# Reshaping a minibinder for a DUF192 protein

The target is a DUF192 domain-containing protein from Ahrensia. Its binding site consists mostly of loops, with aromatic side chains set among polar and charged ones.

Target sequence: MKIFISLLMFFFAAACGNAQEPMRLDVHAEKLTVYDQAEMLGQFDIEIAHTEAQRSAGLMHRVDLPESSGMLFVFDGEAQRFFWMQNTPTPLDIIYADAKGVIVHIARDTTPFSTTPIPSRAPAQYAFEIHAGFSQKLGINVGQTLKHPVIGVAQ

The starting minibinder, 69 residues long: MSRDLEEGITNEDLEQIFRKLKRQDLKDKEARRDGRLTMDFLEEKLIEKGNYKLLKELYKFIEEFDRNQ

Modelled complex:
């Protein structure tokens, strides 16, 4: 009996040790748009991480994120947020926004696989992750606005 | 990217974060700001997990950090 339990635990652990399957969420019907006042800077197809489990999984192990796509992380309220690139092969820009979708900080060109915490530096209710370099390419900066139906009541 | 650190973080993760923090050159203003935010995060999580051995080491590090302000 003990020997069978030990063997089962070994096989189970080996199977779990190879669980590197990335999370894939439905692409939302509406695009996320970034505005500088009335000027649209860019649009993105997004996956939305609402739950604790979804936010904890994030883009870990993802190698198939399209260039005009991103992941929006939605929190219950504003707080100092911390992300890292643990198990994350894709270089990203992390855009932190307050409850109204106003960008408060951008961490550009993050290092894949880094376990250095990346703070929002100000209270944030959203984190929006896109391919590294795209925030600079599109002229996305602090004070501009993320717009999507799930952000605030968004106007 | 990445994942949110607020939920699911382990004691091993916290230890790794603290080890990296101790090795960082916190000379410039932004690095010192991010370092302090990381110290606050570590304190909160170590208290939550009851990891008082590492918390004691963190408080010693914070005291030295504050002395160099």
């Amino acid at each position: 009996m003990k020997i069978f339990i030990s063997l089962l635990m070994f096989f189970f652990a080996a199977a779990c040790g190879n669980a590197q399957e990335p999370m894939r969420l439905d692409v939302h019907a509406e695009k996320l748009t970034v505005y500088d006042q009335a000027e649209m800077l860019g649009q993105f197809d997004i996956e939305i991480a609402h739950t604790e489990a979804q936010r904890s999984a994030g883009l870990m192990h993802r190698v198939d994120l399209p260039e005009s796509s991103g992941m929006l992380f939605v929190f219950d309220g504003e707080a100092q947020r911390f992300f890292w690139m643990q198990n994350t092969p894709t270089p990203l820009d992390i855009i932190y926004a307050d409850a109204k979708g106003v960008i408060v900080h951008i961490a550009r060109d993050t290092t894949p696989f880094s376990t250095t915490p990346i703070p929002s530096r100000a209270p944030a209710q959203y984190a929006f992750e896109i391919h590294a370099g795209f925030s600079q390419k599109l002229g996305i900066n602090v004070g501009q606005t993320l717009k999507h139906p799930v952000i605030g009541v968004a106007q | 990217m990445s994942r949110d650190l607020e939920e699911g973080i382990t004691n091993e993760d916290l230890e790794q974060i603290f080890r990296k923090l101790k090795r960082q050159d916190l000379k410039d203003k932004e690095a010192r700001r991010d370092g302090r935010l990381t110290m606050d995060f570590l304190e909160e999580k170590l208290i939550e997990k009851g990891n008082y051995k590492l918390l004691k080491e963190l408080y010693k590090f914070i005291e030295e950090f504050d002395r160099n302000q």

The binder meets the site with an N-terminal loop and two helices. Below, residues numbered above 50 belong to the target and all others to the binder. Each candidate is compared with the current lead, initially the starting design. All structures and effects on binding are computed, and none has been tested experimentally.

## L37M

Q: Leu37, in the binder's second helix, nestles against the target's Gln80, Phe82, Pro119 and Arg121. What does methionine do here?

A: Predicted affinity decreases, and the binder has no reliable placement. Leucine's branched shape may fit this patch more snugly than a flexible chain.

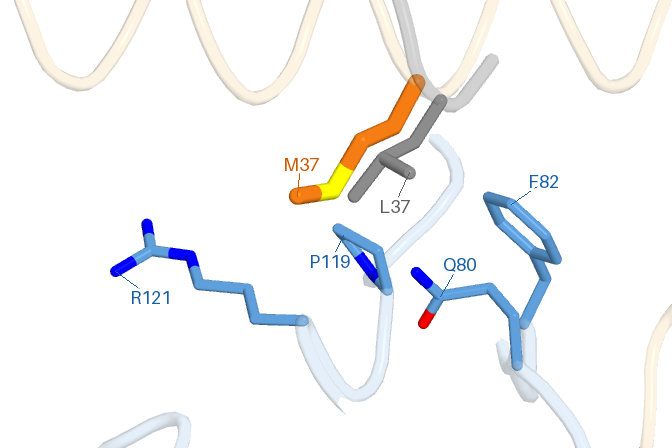
L37M beside Gln80, Phe82, Pro119 and Arg121, with the old side chain gray, the new one orange and target residues blue. In every panel, a dashed line is a polar contact in that particular model; a bond that most other predictions lack is treated as absent in the text.

## L5K + E6P + D13V + F41V

Q: Leu5 touches target Phe82, Trp84 and Pro117, Glu6 pairs with Arg81, Asp13 meets Trp84 and Gln86, and Phe41 leans on Phe82. What if all four change?

A: This is a far poorer predicted binder, with no dependable pose. Lysine's charge among nonpolar rings is one possible cause, though no substitution is isolated.

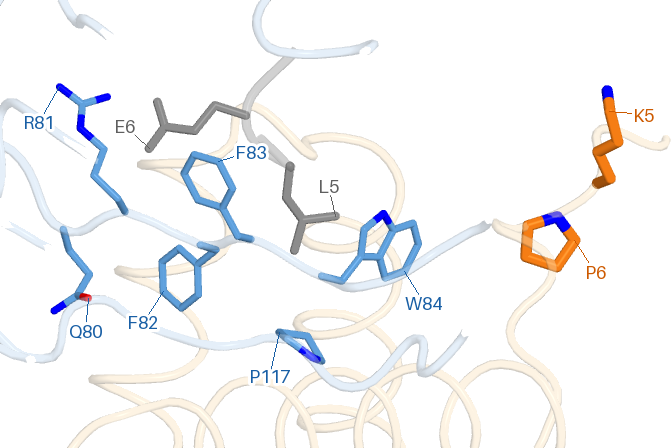
L5K and E6P overlaid on the earlier pose, near target Arg81, Phe82 and Trp84.

## R3E + D13H

Q: Arg3 in the binder's loop lies against Ser56, Met60 and Trp84. Asp13 in the first helix also touches Trp84, and both hydrogen-bond to Gln86. How do glutamate and histidine fare?

A: The pair is expected to reduce affinity. Glu3 gains a side-chain hydrogen bond with Trp84, and Glu7 a salt bridge to Arg55. Losing the Gln86 bonds and the backbone pairing with Trp84 may outweigh these gains.

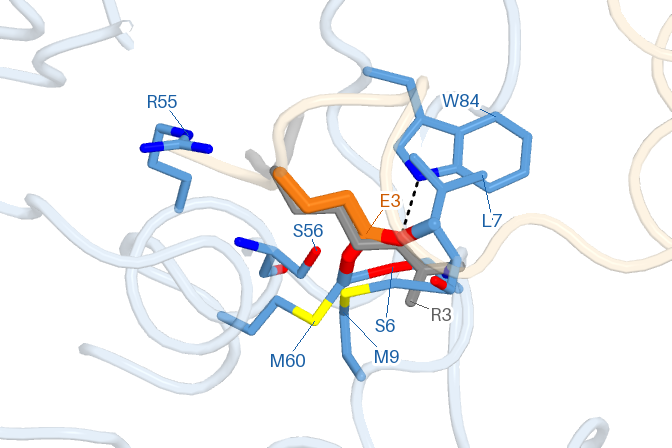
R3E with target Arg55, Ser56, Met60 and Trp84.

## L5Q + E7D + E30D + L37E

Q: Leu5 and Leu37 both contact target Phe82, Glu7 sits by Glu52 and Ser56, and Glu30 pairs with Arg121. What follows from replacing the leucines with polar residues and shortening the acids?

A: Predicted affinity decreases sharply, and the binding geometry becomes uncertain. Losing nonpolar cover around Phe82 plausibly contributes.

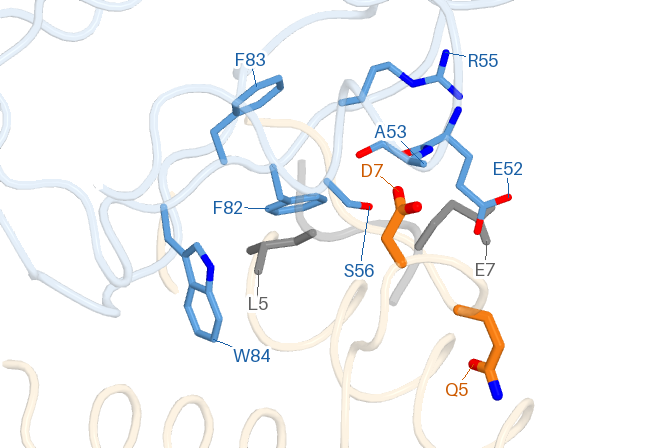
L5Q and E7D overlaid on the earlier pose, near target Glu52, Phe82 and Trp84.

## S2A + R3H

Q: Ser2 hydrogen-bonds with target Leu59, Trp84, Thr88 and Glu129, while Arg3 rests on Ser56, Met60 and Trp84. What about alanine and histidine?

A: Predicted affinity is essentially unchanged, so neither is kept. Ala2 contacts Phe83 and Ile94, and His3 hydrogen-bonds with Ser56, Trp84 and Gln86, perhaps offsetting the lost serine bonds.

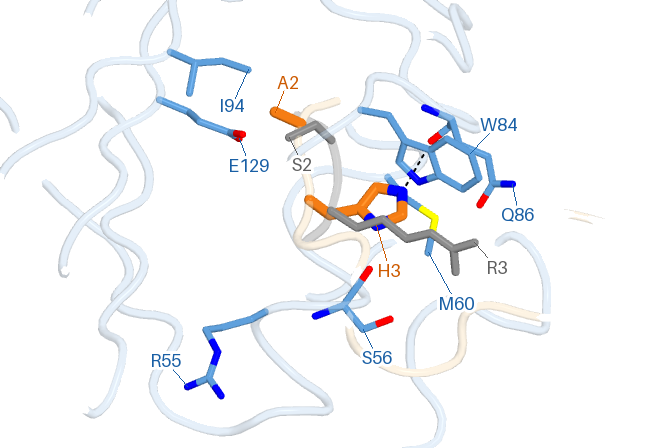
S2A and R3H with target Ser56, Trp84, Ile94 and Glu129.

## M1L + R3Q + E6Q + L37W

Q: Met1 touches target Phe83 and Glu129, Arg3 bonds to Gln86, Glu6 pairs with Arg81, and Leu37 sits against Phe82 and Pro119. How does this combination do?

A: It is predicted to destabilize the complex and yields no trustworthy pose. Tryptophan may be too bulky at position 37, but the other substitutions could also matter.

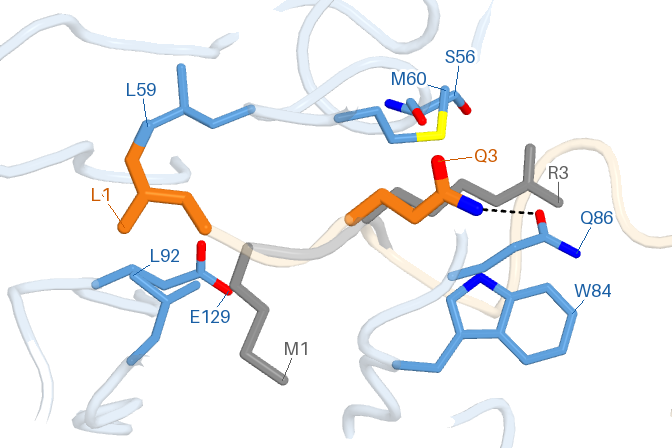
M1L and R3Q with target Leu59, Met60, Trp84 and Glu129.

## D13M

Q: Asp13 touches the target's Trp84 and hydrogen-bonds to Gln86. What happens with nonpolar methionine?

A: Predicted affinity holds level, and the current lead stays. Met13 keeps the Trp84 contact without the Gln86 bond, suggesting that this bond is dispensable.

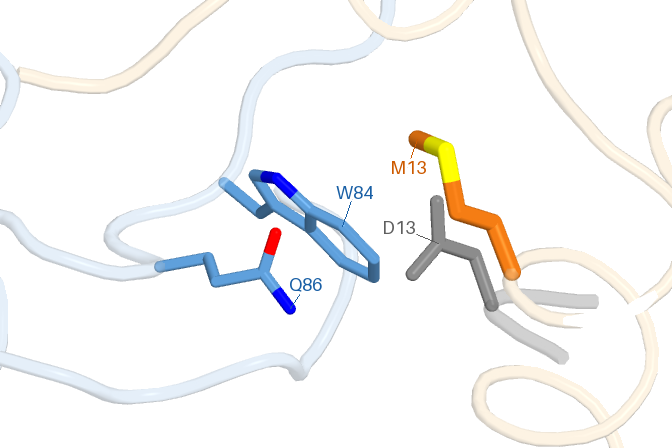
D13M with target Trp84 and Gln86.

## L37V

Q: Leu37 spans target Gln80, Phe82, Pro119 and Arg121. How does the smaller valine compare?

A: Predicted affinity is much lower, with no settled pose. Valine probably falls short of the patch. Together with L37M, this suggests that shape matters as well as hydrophobicity.

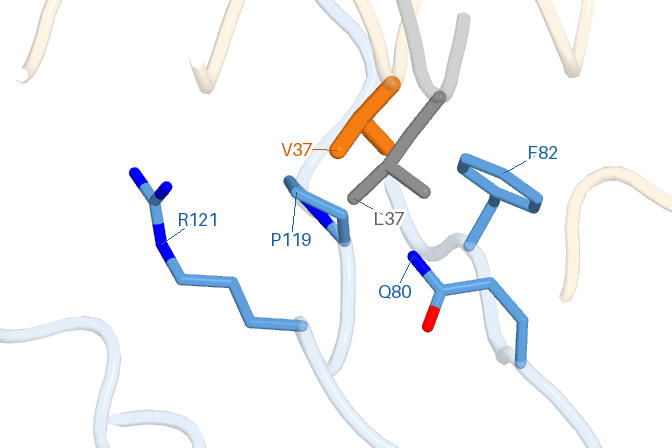
L37V with target Gln80, Phe82, Pro119 and Arg121.

## R3H + K20T

Q: Arg3 contacts target Ser56, Met60 and Trp84, and Lys20 in the first helix hydrogen-bonds to Thr115 and Thr116. What do histidine and threonine bring?

A: Predicted affinity increases, making this candidate the current lead. His3 adds contact with Ala57, Thr20 bonds to Thr115 while resting on Thr116, and Thr38 reaches Pro117. The shorter threonine may let the helices settle closer, although its effect is not isolated.

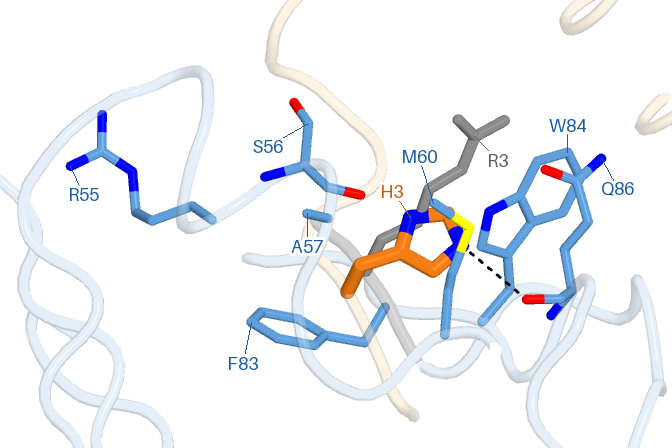
R3H with target Ser56, Ala57, Met60, Trp84 and Gln86.

## S2L

Q: Ser2 now touches target Thr88, and its backbone bonds with Leu59 and Glu129. What does leucine change?

A: The candidate is a poorer predicted binder. Leu2 lies against Trp84 without those bonds, and Met1 also loses contacts. The extra bulk seems to displace the loop's tip.

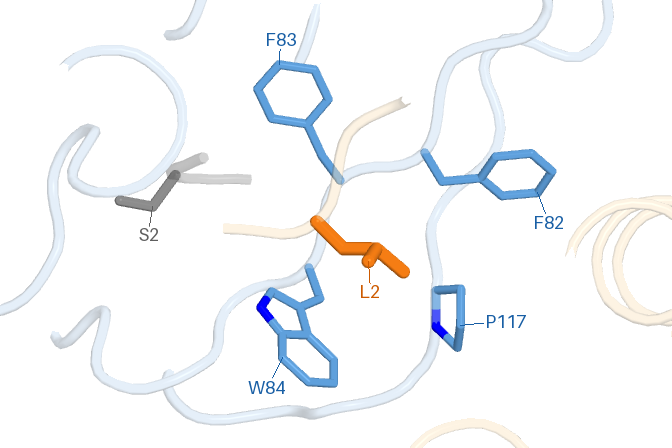
S2L near target Phe82, Phe83 and Trp84, with the old binder overlaid on the new pose.

## S2A

Q: What if the same Ser2, beside target Leu59, Thr88 and Glu129, becomes alanine?

A: Predicted affinity barely moves, so serine stays. Ala2 touches Trp84 and retains the backbone bond to Glu129, consistent with small size mattering more than the hydroxyl.

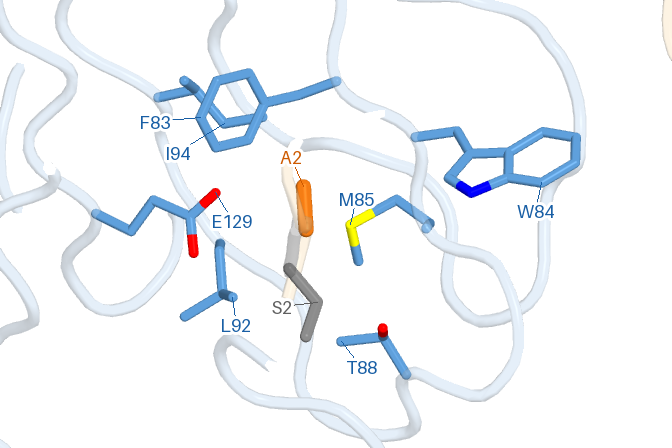
S2A with target Trp84, Thr88 and Glu129.

## D4Y + D13M

Q: Asp4 in the loop lies against target Arg55, Phe75 and Phe83, and Asp13 against Trp84. How do larger, uncharged residues fare?

A: Predicted affinity is about the same, and the pair is not adopted. Tyr4 adds a hydrogen bond to Arg81 and Met13 stays on Trp84. Added contacts need not produce a net gain.

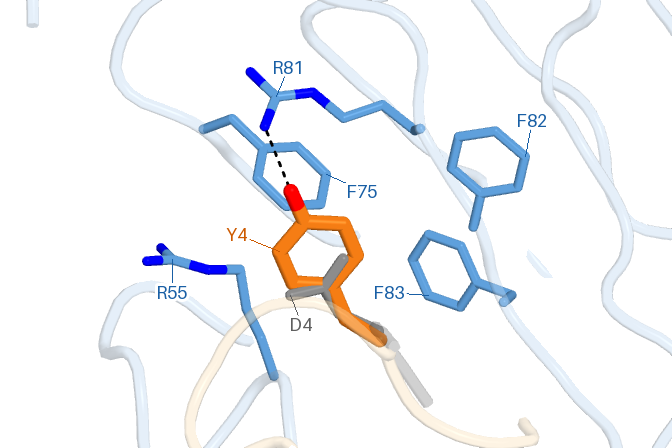
D4Y with target Arg55, Phe75, Arg81 and Phe83.

## S2Y + I17V + E30Q + D34Q

Q: Ser2 sits by target Thr88, Ile17 covers Trp84 and Pro117, Glu30 grazes Arg121, and Asp34 forms a salt bridge with it. What comes of changing them together?

A: The set is expected to reduce affinity greatly, and no pose is convincing. Crowding at position 2, thinner packing and lost charge pairing could each contribute.

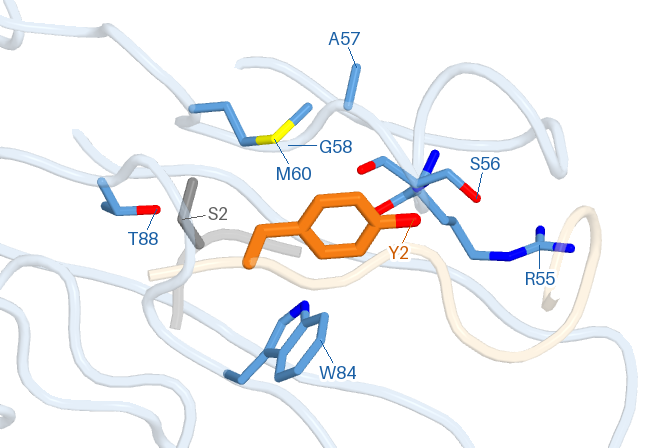
S2Y overlaid on the earlier pose, near target Ser56, Met60, Trp84 and Thr88.

## Q16I

Q: Gln16, in the first helix, rests against the target's Thr115. What does isoleucine do?

A: It is predicted to stabilize the complex and joins the current lead. Ile16 touches the same residue, so the contacts alone do not explain the gain. A nonpolar side chain may better suit threonine's methyl group.

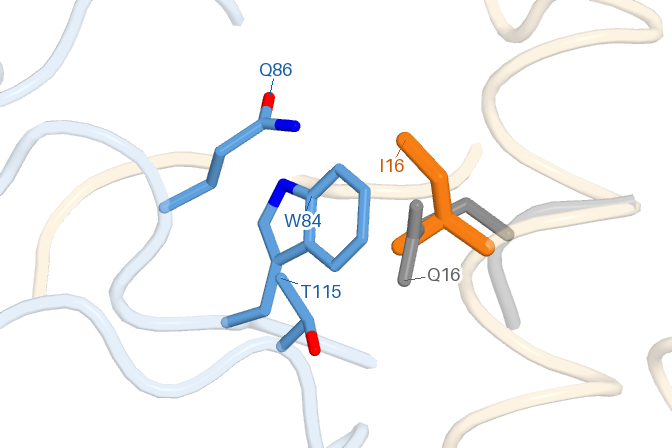
Q16I with target Trp84, Gln86 and Thr115.

## M1Q + D4Y + E6G + D13M

Q: Met1 is tucked among target Phe83, Trp84, Met85, Ile94 and Ile118. Asp4 meets Arg55, Phe75 and Phe83, Glu6 brushes Phe82, and Asp13 touches Trp84. What if all are replaced?

A: Predicted affinity is much higher, and all four substitutions carry forward. Gln1 only skims the surface, Gly6 makes no lasting contact, Tyr4 bonds to Arg81, and Met13 rests on Trp84. Meanwhile His3 now reaches Phe73, Phe83 and Glu129. Since D4Y + D13M is neutral in an earlier lead, the substitutions at positions 1 and 6 may help the loop reseat, but none earns sole credit.

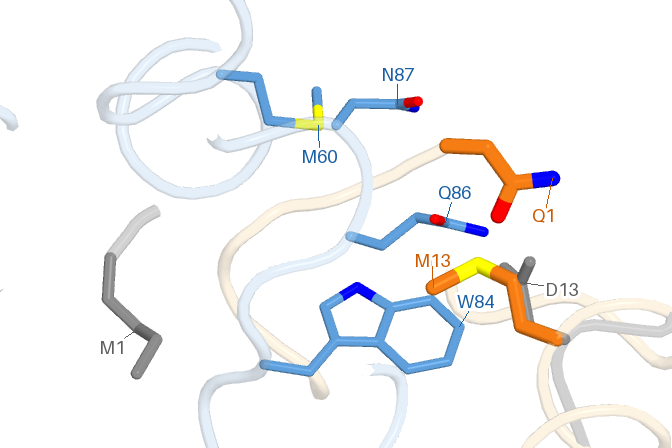
M1Q and D13M near target Met60, Trp84, Gln86 and Asn87, with the old binder overlaid on the new pose.

## E30A + L37M

Q: Glu30 forms a salt bridge with target Arg121, which Leu37 also touches along with Gln80, Phe82 and Pro119. How do alanine and methionine compare?

A: They are predicted to destabilize the complex severely, leaving its arrangement unclear. L37M is already unfavorable in the starting design, and removing the salt bridge may compound that.

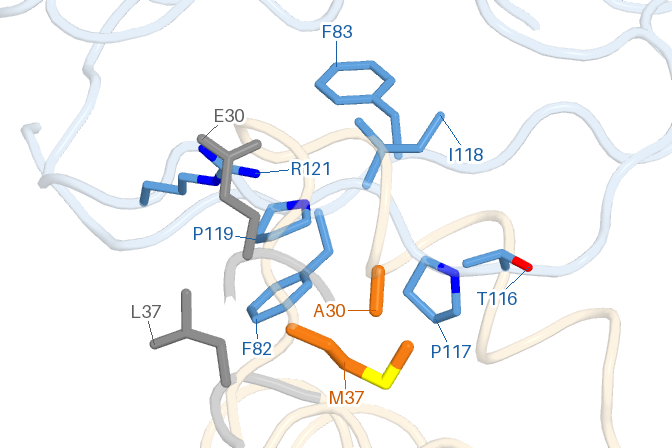
L37M and E30A overlaid on the earlier pose, near target Phe82, Pro119 and Arg121.

## E7D + D34Q

Q: Glu7 touches target Glu52 and pairs with Arg55, while Asp34 touches Pro119 and pairs with Arg121. What if one acid is shortened and the other neutralized?

A: Predicted affinity decreases steeply. Asp7 keeps its salt bridge but sits near Glu52's negative charge. Gln34 hydrogen-bonds to Arg121 and the Pro117 backbone. Repulsion, the lost salt bridge at position 34, or both may be responsible.

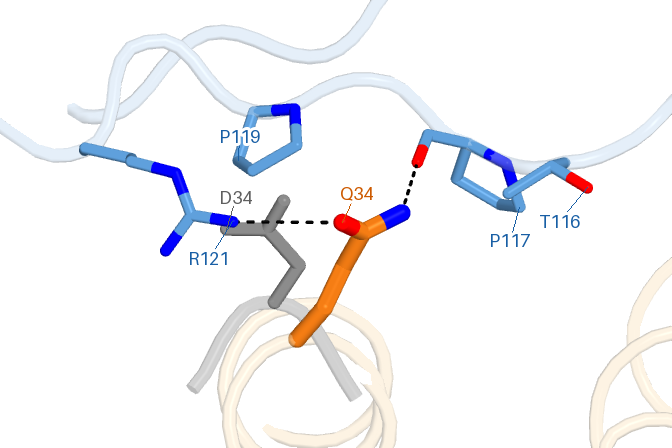
D34Q with target Pro117, Pro119 and Arg121.

## The final design: M1Q + R3H + D4Y + E6G + D13M + Q16I + K20T

The best design is a far better predicted binder than the start, and its interface is modeled with confidence.

Final sequence: QSHYLGEGITNEMLEIIFRTLKRQDLKDKEARRDGRLTMDFLEEKLIEKGNYKLLKELYKFIEEFDRNQ

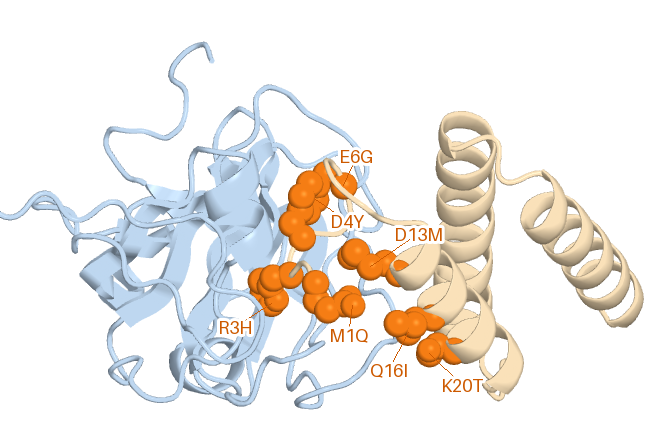
The final complex, with the target pale blue, the binder pale orange and substituted side chains as orange spheres.

## What this target wants

The predictions favor a binder loop whose positions 3 to 5 pair with the target backbone at Arg55, Ser56, Phe82 and Trp84. Histidine, tyrosine and leucine fill those positions in the best design, following a small residue at position 2.

On the first helix, they favor nonpolar side chains at 13, 16 and 17 around target Trp84, with Thr20 bonding to Thr115. On the second, they favor leucine at 37 and Phe41 against target Phe82, with acids at 30 and 34 facing Arg121.

They argue against bulk at position 2 and against replacing Leu37, even with similar residues. Polar residues at 5, glutamate at 3, a shorter acid at 7 and loss of the Arg121 salt bridges also look unfavorable, though that evidence comes only from combined substitutions.